Biochemist: The target is a universal stress protein from an unclassified Haladaptatus, possibly just one domain of it: MRILVAIDSSECSFTALSYALDLYEMGGVELDVVHVTDFKTDATEALVAKAREMLADAGIDTEPEVVTNLGLDTPKASVRVGQRIVELATERGADQIVVGRHGETGMLEKIILGSTSETVVKGAEIPVTVIPA

The starting binder is a nanobody, numbered sequentially along its chain: QVQLQESGGGSVQAGGSLKLSCAASGRSISTFSLGWFRQAPGQDREFVATISKSGRTYYADSVKGRFTISRDNAKNTGYLQMNSLKPEDTAVYYCAALGVSEEDGSWDIVYWGQGTQVTVSS

Backbone model:
Amino acid sequence: MRILVAIDSSECSFTALSYALDLYEMGGVELDVVHVTDFKTDATEALVAKAREMLADAGIDTEPEVVTNLGLDTPKASVRVGQRIVELATERGADQIVVGRHGETGMLEKIILGSTSETVVKGAEIPVTVIPA
Amino acid sequence: QVQLQESGGGSVQAGGSLKLSCAASGRSISTFSLGWFRQAPGQDREFVATISKSGRTYYADSVKGRFTISRDNAKNTGYLQMNSLKPEDTAVYYCAALGVSEEDGSWDIVYWGQGTQVTVSS
Repeated sequence: MRILVAIDSSECSFTALSYALDLYEMGGVELDVVHVTDFKTDATEALVAKAREMLADAGIDTEPEVVTNLGLDTPKASVRVGQRIVELATERGADQIVVGRHGETGMLEKIILGSTSETVVKGAEIPVTVIPA
Repeated sequence: QVQLQESGGGSVQAGGSLKLSCAASGRSISTFSLGWFRQAPGQDREFVATISKSGRTYYADSVKGRFTISRDNAKNTGYLQMNSLKPEDTAVYYCAALGVSEEDGSWDIVYWGQGTQVTVSS
């Protein structure tokens, strides 16, 4: 089983990574950990470092892949990012996508689904697991 | 409503320099982040550089160290200084006004400019 995990700087996305690592440790799972963004920032370096530590603690000697150069036909960033996550899952033959419920700005507990996660759920033809904080 | 017009494009030999301008009309650009993007023949439009409202800059890896984005809010104009140009930099360059998105490292694209051609000969 191949699982694509999409992370950002949000607590939800790192809870999602932790969930996927629990599945990996049960065996029979390959993980692709990605961060999809329009451009890299200082926050990108920090989230990669945090994810790398979590992967290393599970015995995985790679770091998250940072994916840029998104299609700019879509002006709304969350739709662009979500569409790219779905495309990546197809390109890599993923059996499941794992994402956090909210993006970096999801401080409101009443928000059911962040715009990026909504785009992924609507666009994916494979199981999508959405992880709360 | 904002109208964006790029200028300063042209032909230059490899190793040369060009400075692009993005003149805005209609509204002040001080409320937007600005970005430069480019599209080579047969390719998708790609990110080049962005400058925030407060002046913080970010660059694509392919141009880092060679290009400098800046803005002059008093002149309602953005700029892209391009040094050490390579044939691979040949493209139509677009300015854009950018809005805040829910994710760091991303933006909503609010207005596109018309584009200016840059051609770098080997």

How does it sit?

Structural biologist: Every structure and outcome here is a computed prediction, untested by experiment. The binder's Phe47, Thr50 and Tyr58 gather around target Phe39, while framework Phe37, Arg45 and Trp112 lie against target Leu72. In CDR3, Gly105 hydrogen-bonds through its backbone to target Thr37, Asp38 and Phe39. Binder Trp107 rests on target Asp38, Phe39, Leu72 and Arg80, and Asp108 and Ile109 meet the target's Pro75 to Ala77 stretch.

Biochemist: What happens with p.Gly105Ala and p.Trp107Val in CDR3?

Structural biologist: A large predicted loss. The variant has no reliable placement, so its contacts can't be read. Crowding beside the glycine's backbone bonds or removal of the tryptophan's broad surface could be responsible.

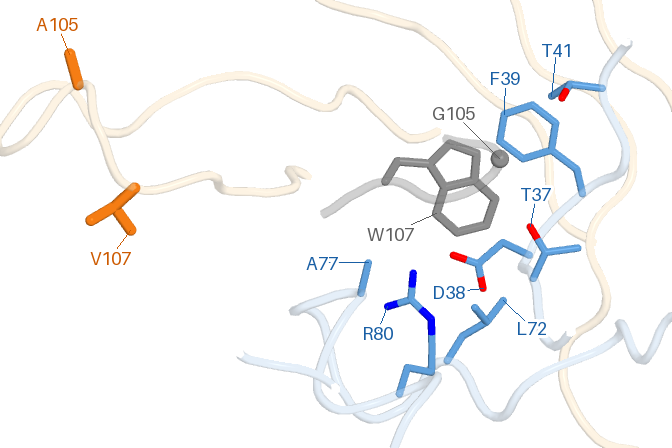
Swaps p.Gly105Ala and p.Trp107Val laid onto the parent's pose near target Asp38, Phe39 and Arg80, with old side chains gray, new ones orange and target residues blue. Here and below, any dashes link polar atoms that lie close in one sampled model; the description keeps to bonds found in a majority of the models.

Biochemist: And p.Glu102Leu with p.Gly105Tyr?

Structural biologist: That gives a predicted loss. Leu102 gives up glutamate's hydrogen bond to the target's Ser115 backbone and only grazes target Thr105. Tyr105 bonds to target Ser9 and lies on Thr41 and Ala43, but the glycine's backbone bonds disappear, and binder Trp107 leaves target Leu72. The new contacts apparently don't compensate.

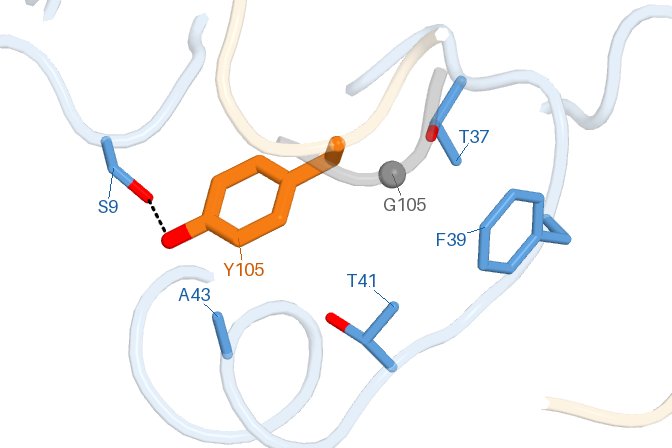
Swap p.Gly105Tyr with target Ser9, Thr41 and Ala43.

Biochemist: What about p.Ser106Leu, also in CDR3?

Structural biologist: The prediction is essentially unchanged. Leucine fits against target Thr37, Asp38, Ala77 and Val81, which serine merely brushes. Binder Glu102 reaches target Phe39, but Trp107 comes off target Leu72, perhaps cancelling the benefit. The parent sequence stays.

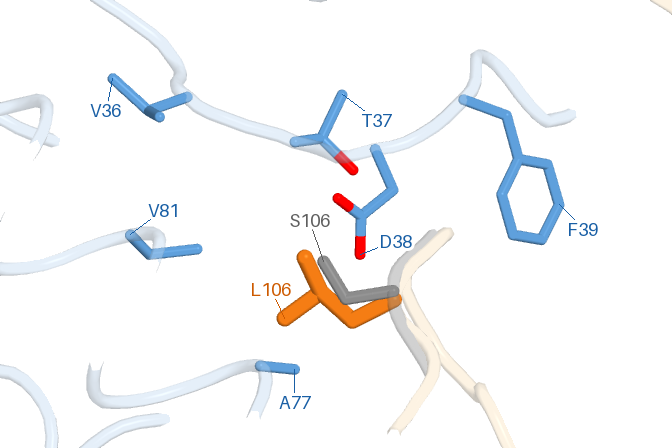
Swap p.Ser106Leu with target Thr37, Asp38, Ala77 and Val81.

Biochemist: Suppose p.Ser106Leu comes with p.Phe32Tyr in CDR1?

Structural biologist: Together they bring a predicted gain, and both enter the parent sequence. Leu106 covers the same partly hydrophobic patch. Since it is neutral alone, Tyr32 seems to matter, by itself or in combination. Neither aromatic at binder position 32 touches the target consistently, so the contacts don't explain how.

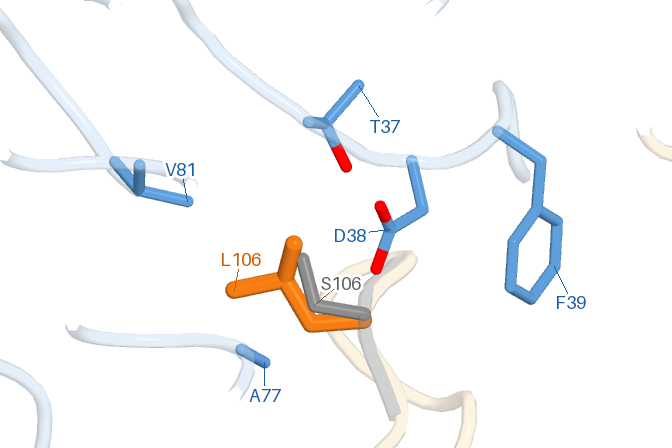
Swap p.Ser106Leu amid target Thr37, Asp38, Phe39, Ala77 and Val81.

Biochemist: How does p.Glu102Pro fare?

Structural biologist: It comes out as a predicted loss. In this parent, the glutamate only skims target Thr41. Proline settles against target Phe39, but binder Leu106 loses target Val81. The ring may constrain CDR3 in a way that displaces the leucine.

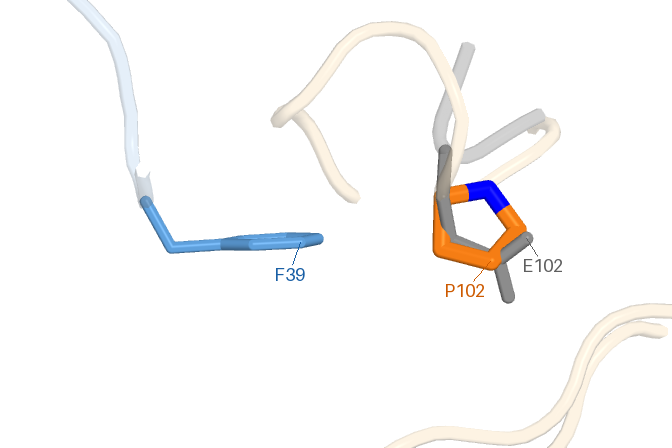
Swap p.Glu102Pro beside target Phe39.

Biochemist: What of p.Tyr58Thr in CDR2 with p.Gly105Trp?

Structural biologist: The predicted loss is large, with no dependable pose. The swaps remove a ring that lies on target Phe39 and Thr41 and add bulk where the glycine meets the target's backbone. Either could do the damage.

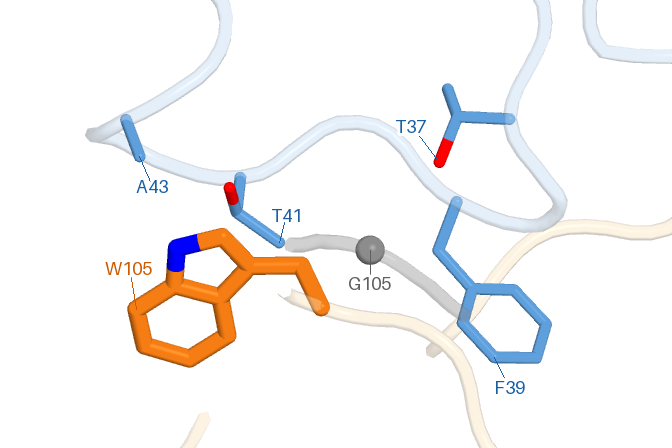
Swap p.Gly105Trp near target Thr37, Phe39, Thr41 and Ala43.

Biochemist: And p.Asp104Pro in CDR3?

Structural biologist: A predicted loss. The binder's aspartate sits near a like charge, target Glu104, but its backbone hydrogen-bonds to target Thr37. Proline removes the charge and touches target Ala43, yet that bond goes. Proline lacks an amide hydrogen and restricts the backbone, which may outweigh any relief from repulsion.

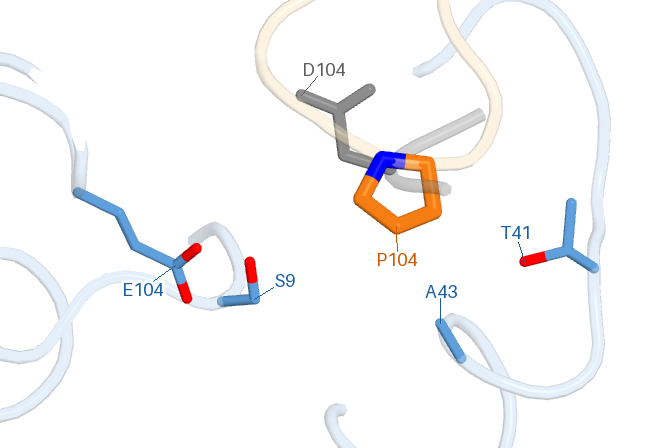
Swap p.Asp104Pro with target Ser9, Thr41, Ala43 and Glu104.

Biochemist: What do p.Glu103Ile and p.Ile109Leu do?

Structural biologist: They produce a large predicted loss and leave the placement uncertain. Binder Glu103 has only a glancing contact with target Ala43, whereas Ile109 nestles against target Leu72 and Pro75 and pairs backbones with Pro75. Leucine's different branching might spoil that fit, but the swaps can't be separated.

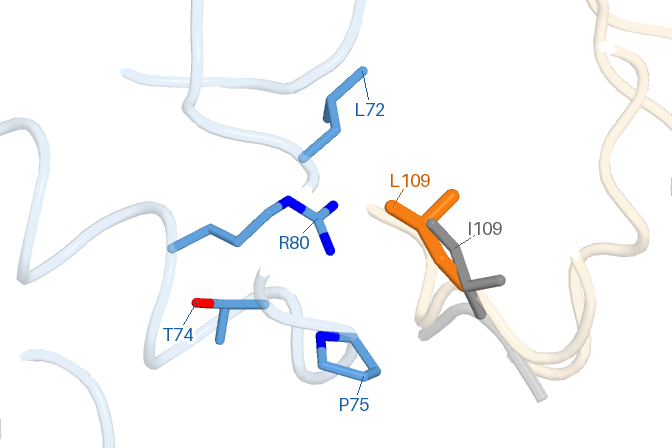
Swap p.Ile109Leu near target Leu72, Pro75 and Arg80.

Biochemist: How about p.Gly105His with p.Asp108Gln?

Structural biologist: Another large predicted loss, without a trustworthy pose. Binder Asp108 forms a salt bridge with target Lys76 and bonds to the Ala77 backbone. Neutral glutamine can't keep the salt bridge, and histidine may crowd the glycine's site.

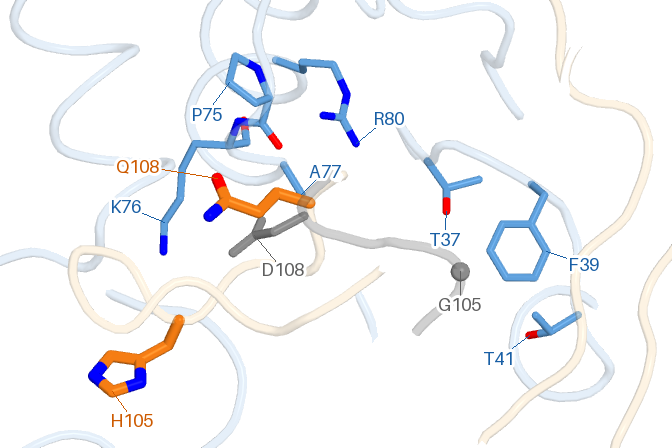
Swaps p.Gly105His and p.Asp108Gln laid onto the parent's pose near target Thr37, Phe39, Lys76 and Ala77.

Biochemist: What does p.Thr50Val do in CDR2?

Structural biologist: It yields a predicted gain and joins the parent sequence. Both side chains touch target Phe39, and replacing a hydroxyl with a methyl plausibly suits that nonpolar ring. The pose also moves: binder Glu102 and Glu103 gain backbone bonds to target Thr105, and Glu103 to target Gly106. Meanwhile binder Asp104 and Gly105 release target Thr37, and Gly105 also releases Asp38. The benefit may therefore not be purely local.

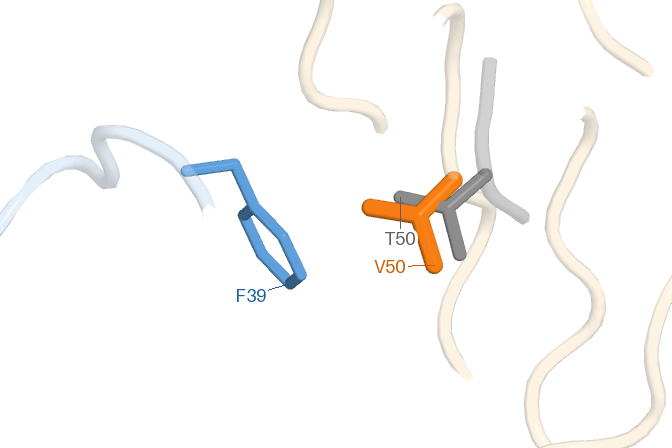
Swap p.Thr50Val beside target Phe39.

Biochemist: And p.Glu103Leu with p.Trp107Tyr?

Structural biologist: The result is a predicted loss. In this parent, binder Glu103 makes a salt bridge with target Lys76 and bonds to target Thr105, Gly106 and Ser115. Leucine holds none of these. Tyr107 keeps the tryptophan's contacts with target Phe39 and Arg80, but the pose shifts and binder Arg56 loses its salt bridge to target Asp42.

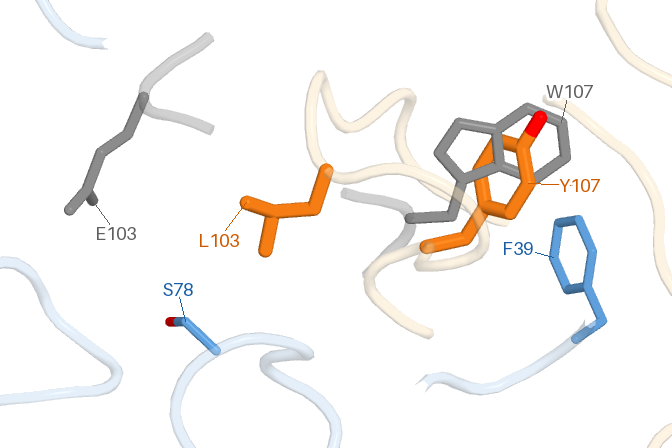
Swaps p.Glu103Leu and p.Trp107Tyr near target Phe39 and Ser78, with the old binder laid onto the new pose.

Biochemist: What about p.Arg56His in CDR2 with p.Asp104Asn?

Structural biologist: There the predicted loss is large. Histidine, shorter and mostly neutral, drops the salt bridge to target Asp42. Asn104 gives up a backbone bond to target Thr105 and just brushes Thr37. As the binder shifts, its Glu102 and Glu103 lose their backbone bonds too. Its Gly105 bonds to target Thr37 through Phe39, evidently without making up the difference.

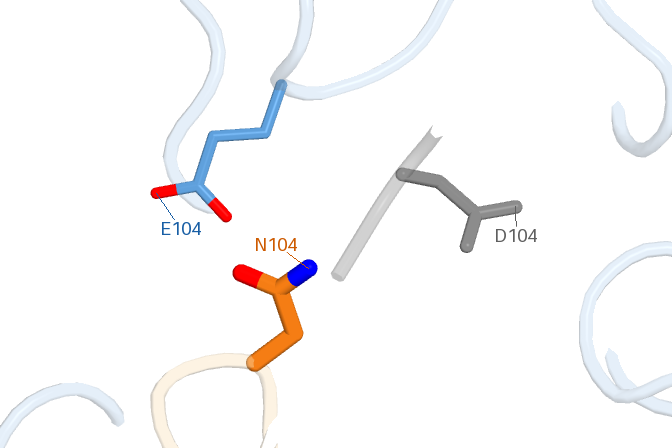
Swap p.Asp104Asn near target Glu104, with the old binder laid onto the new pose.

Biochemist: And p.Glu103Asp with p.Trp107Val?

Structural biologist: A large predicted loss, in a different pose. Asp103 keeps the charge but none of glutamate's bonds, only skirting target Thr41 and Ala43. Val107 still touches target Phe39 and bonds to Arg80, and adds Asp38 and Leu72. Shorter reach at either position could matter.

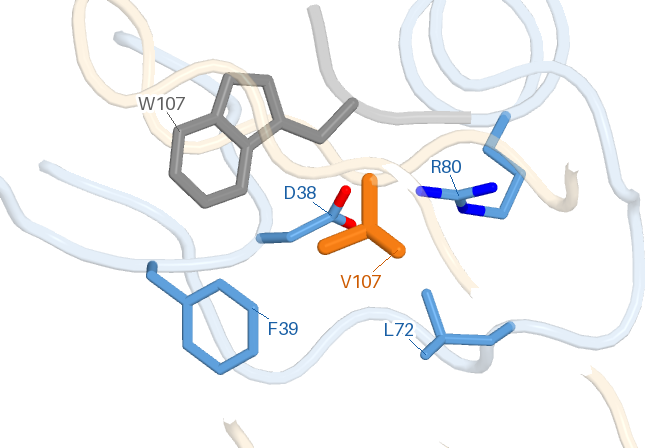
Swap p.Trp107Val with target Asp38, Phe39, Leu72 and Arg80.

Biochemist: How do p.Ser101Ile and p.Trp107Asp in CDR3 turn out?

Structural biologist: They also give a large predicted loss. Ile101 lies on target Phe39, where serine only grazes target Lys76. Asp107 keeps the backbone bond to target Arg80 but loses Phe39, and a small charged group is probably a poor substitute beside that ring. The pose shifts, breaking backbone bonds to target Thr105 and Gly106.

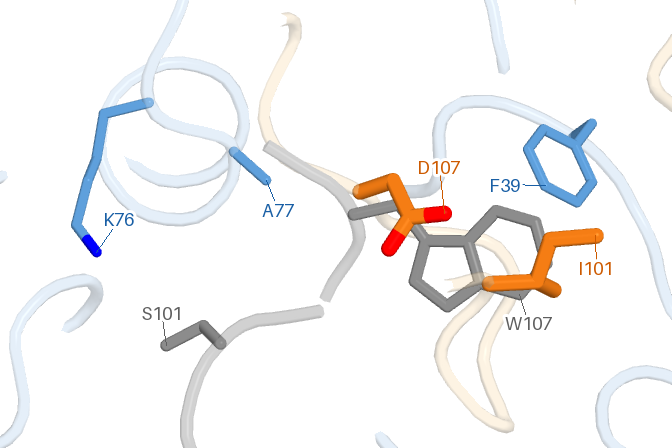
Swaps p.Ser101Ile and p.Trp107Asp with target Phe39, Lys76 and Ala77.

Biochemist: What about p.Trp107Tyr alone?

Structural biologist: By itself it causes a predicted loss. Tyrosine retains target Phe39 and Arg80 and adds a backbone bond to Asp38. However, the binder moves, losing its links to target Asp42 and Thr105 and bringing its Glu103 near the like charge of target Asp8. The larger indole may seat the loop better. This also means the earlier paired loss can't simply be blamed on Leu103.

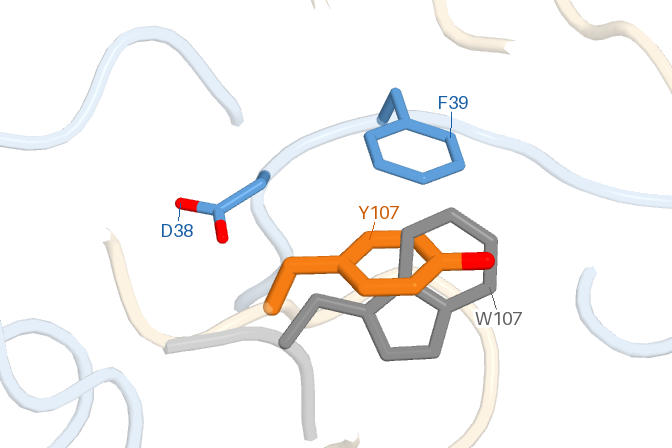
Swap p.Trp107Tyr beside target Asp38 and Phe39.

Biochemist: And p.Ser101Asn with p.Val110Leu, both in CDR3?

Structural biologist: The pair delivers a predicted gain, and the parent sequence takes both. Neither new residue has a lasting target contact, and of the old ones only Ser101 brushes target Lys76. The effect may come through loop shape. In the shifted pose, binder Val100 meets target Phe39, and Glu102 bonds to target Thr41. Backbone bonds to target Thr105 and Gly106 go, and binder Asp104 approaches target Asp8. Neither swap can be credited alone.

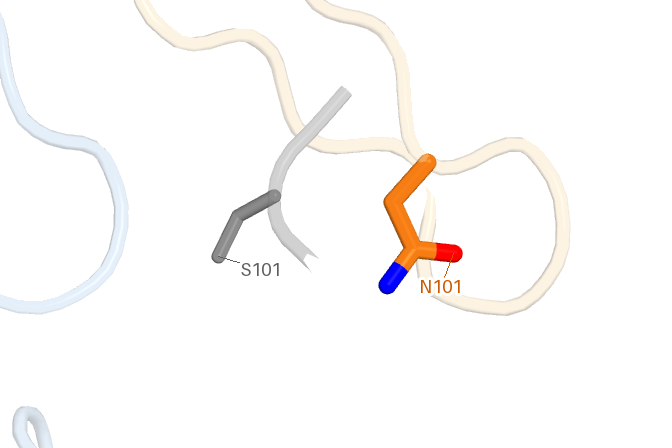
Swap p.Ser101Asn, with the old binder laid onto the new pose and no target residue close enough to draw.

Biochemist: What does p.Gly105Asn do?

Structural biologist: It brings a large predicted loss. This parent's glycine has all its backbone bonds to target Thr37, Asp38 and Phe39. Asparagine trades them for a hydrogen bond and packing with target Thr41. The binder shifts, undoing its contacts from Val100 to target Phe39, Glu102 to Thr41 and Asp104 to the Ser9 backbone. A side chain here probably prevents the close approach that glycine allows.

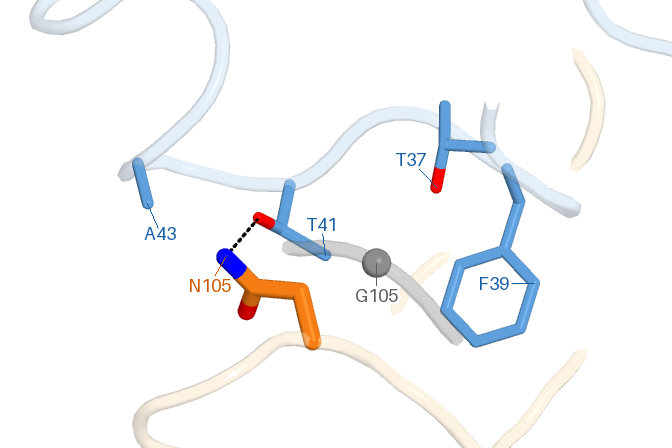
Swap p.Gly105Asn with target Thr37, Phe39, Thr41 and Ala43.

Biochemist: Which design comes out best overall?

Structural biologist: The one carrying p.Phe32Tyr, p.Thr50Val, p.Ser101Asn, p.Ser106Leu and p.Val110Leu, a large predicted gain over the start with a confidently modelled interface: QVQLQESGGGSVQAGGSLKLSCAASGRSISTYSLGWFRQAPGQDREFVAVISKSGRTYYADSVKGRFTISRDNAKNTGYLQMNSLKPEDTAVYYCAALGVNEEDGLWDILYWGQGTQVTVSS

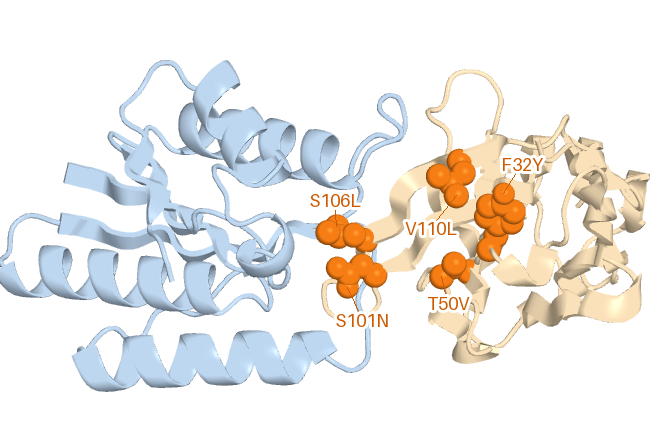
The whole final complex, with the target pale blue, the binder pale orange and side chains that differ from the start as orange spheres.

Biochemist: So what does this target want from a binder?

Structural biologist: The predictions favor a nonpolar surround for target Phe39, supplied by binder Phe47, Val50, Tyr58, Val100 and Trp107. Target Leu72 is covered by binder Phe37, Arg45, Trp107 and Ile109. Glycine at binder position 105 pairs with the target's backbone, and leucine at 106 fits against target Ala77 and Val81, though it brings no gain alone. At the edges, binder Arg56 and Asp108 complement target Asp42 and Lys76, but their value is never isolated.

The predictions argue against a side chain at binder position 105, a smaller residue at 107, and proline at 102 or 104. Extra contacts alone don't ensure a predicted gain, and residues that hardly touch the target still deserve attention, possibly because they shape the loops that do.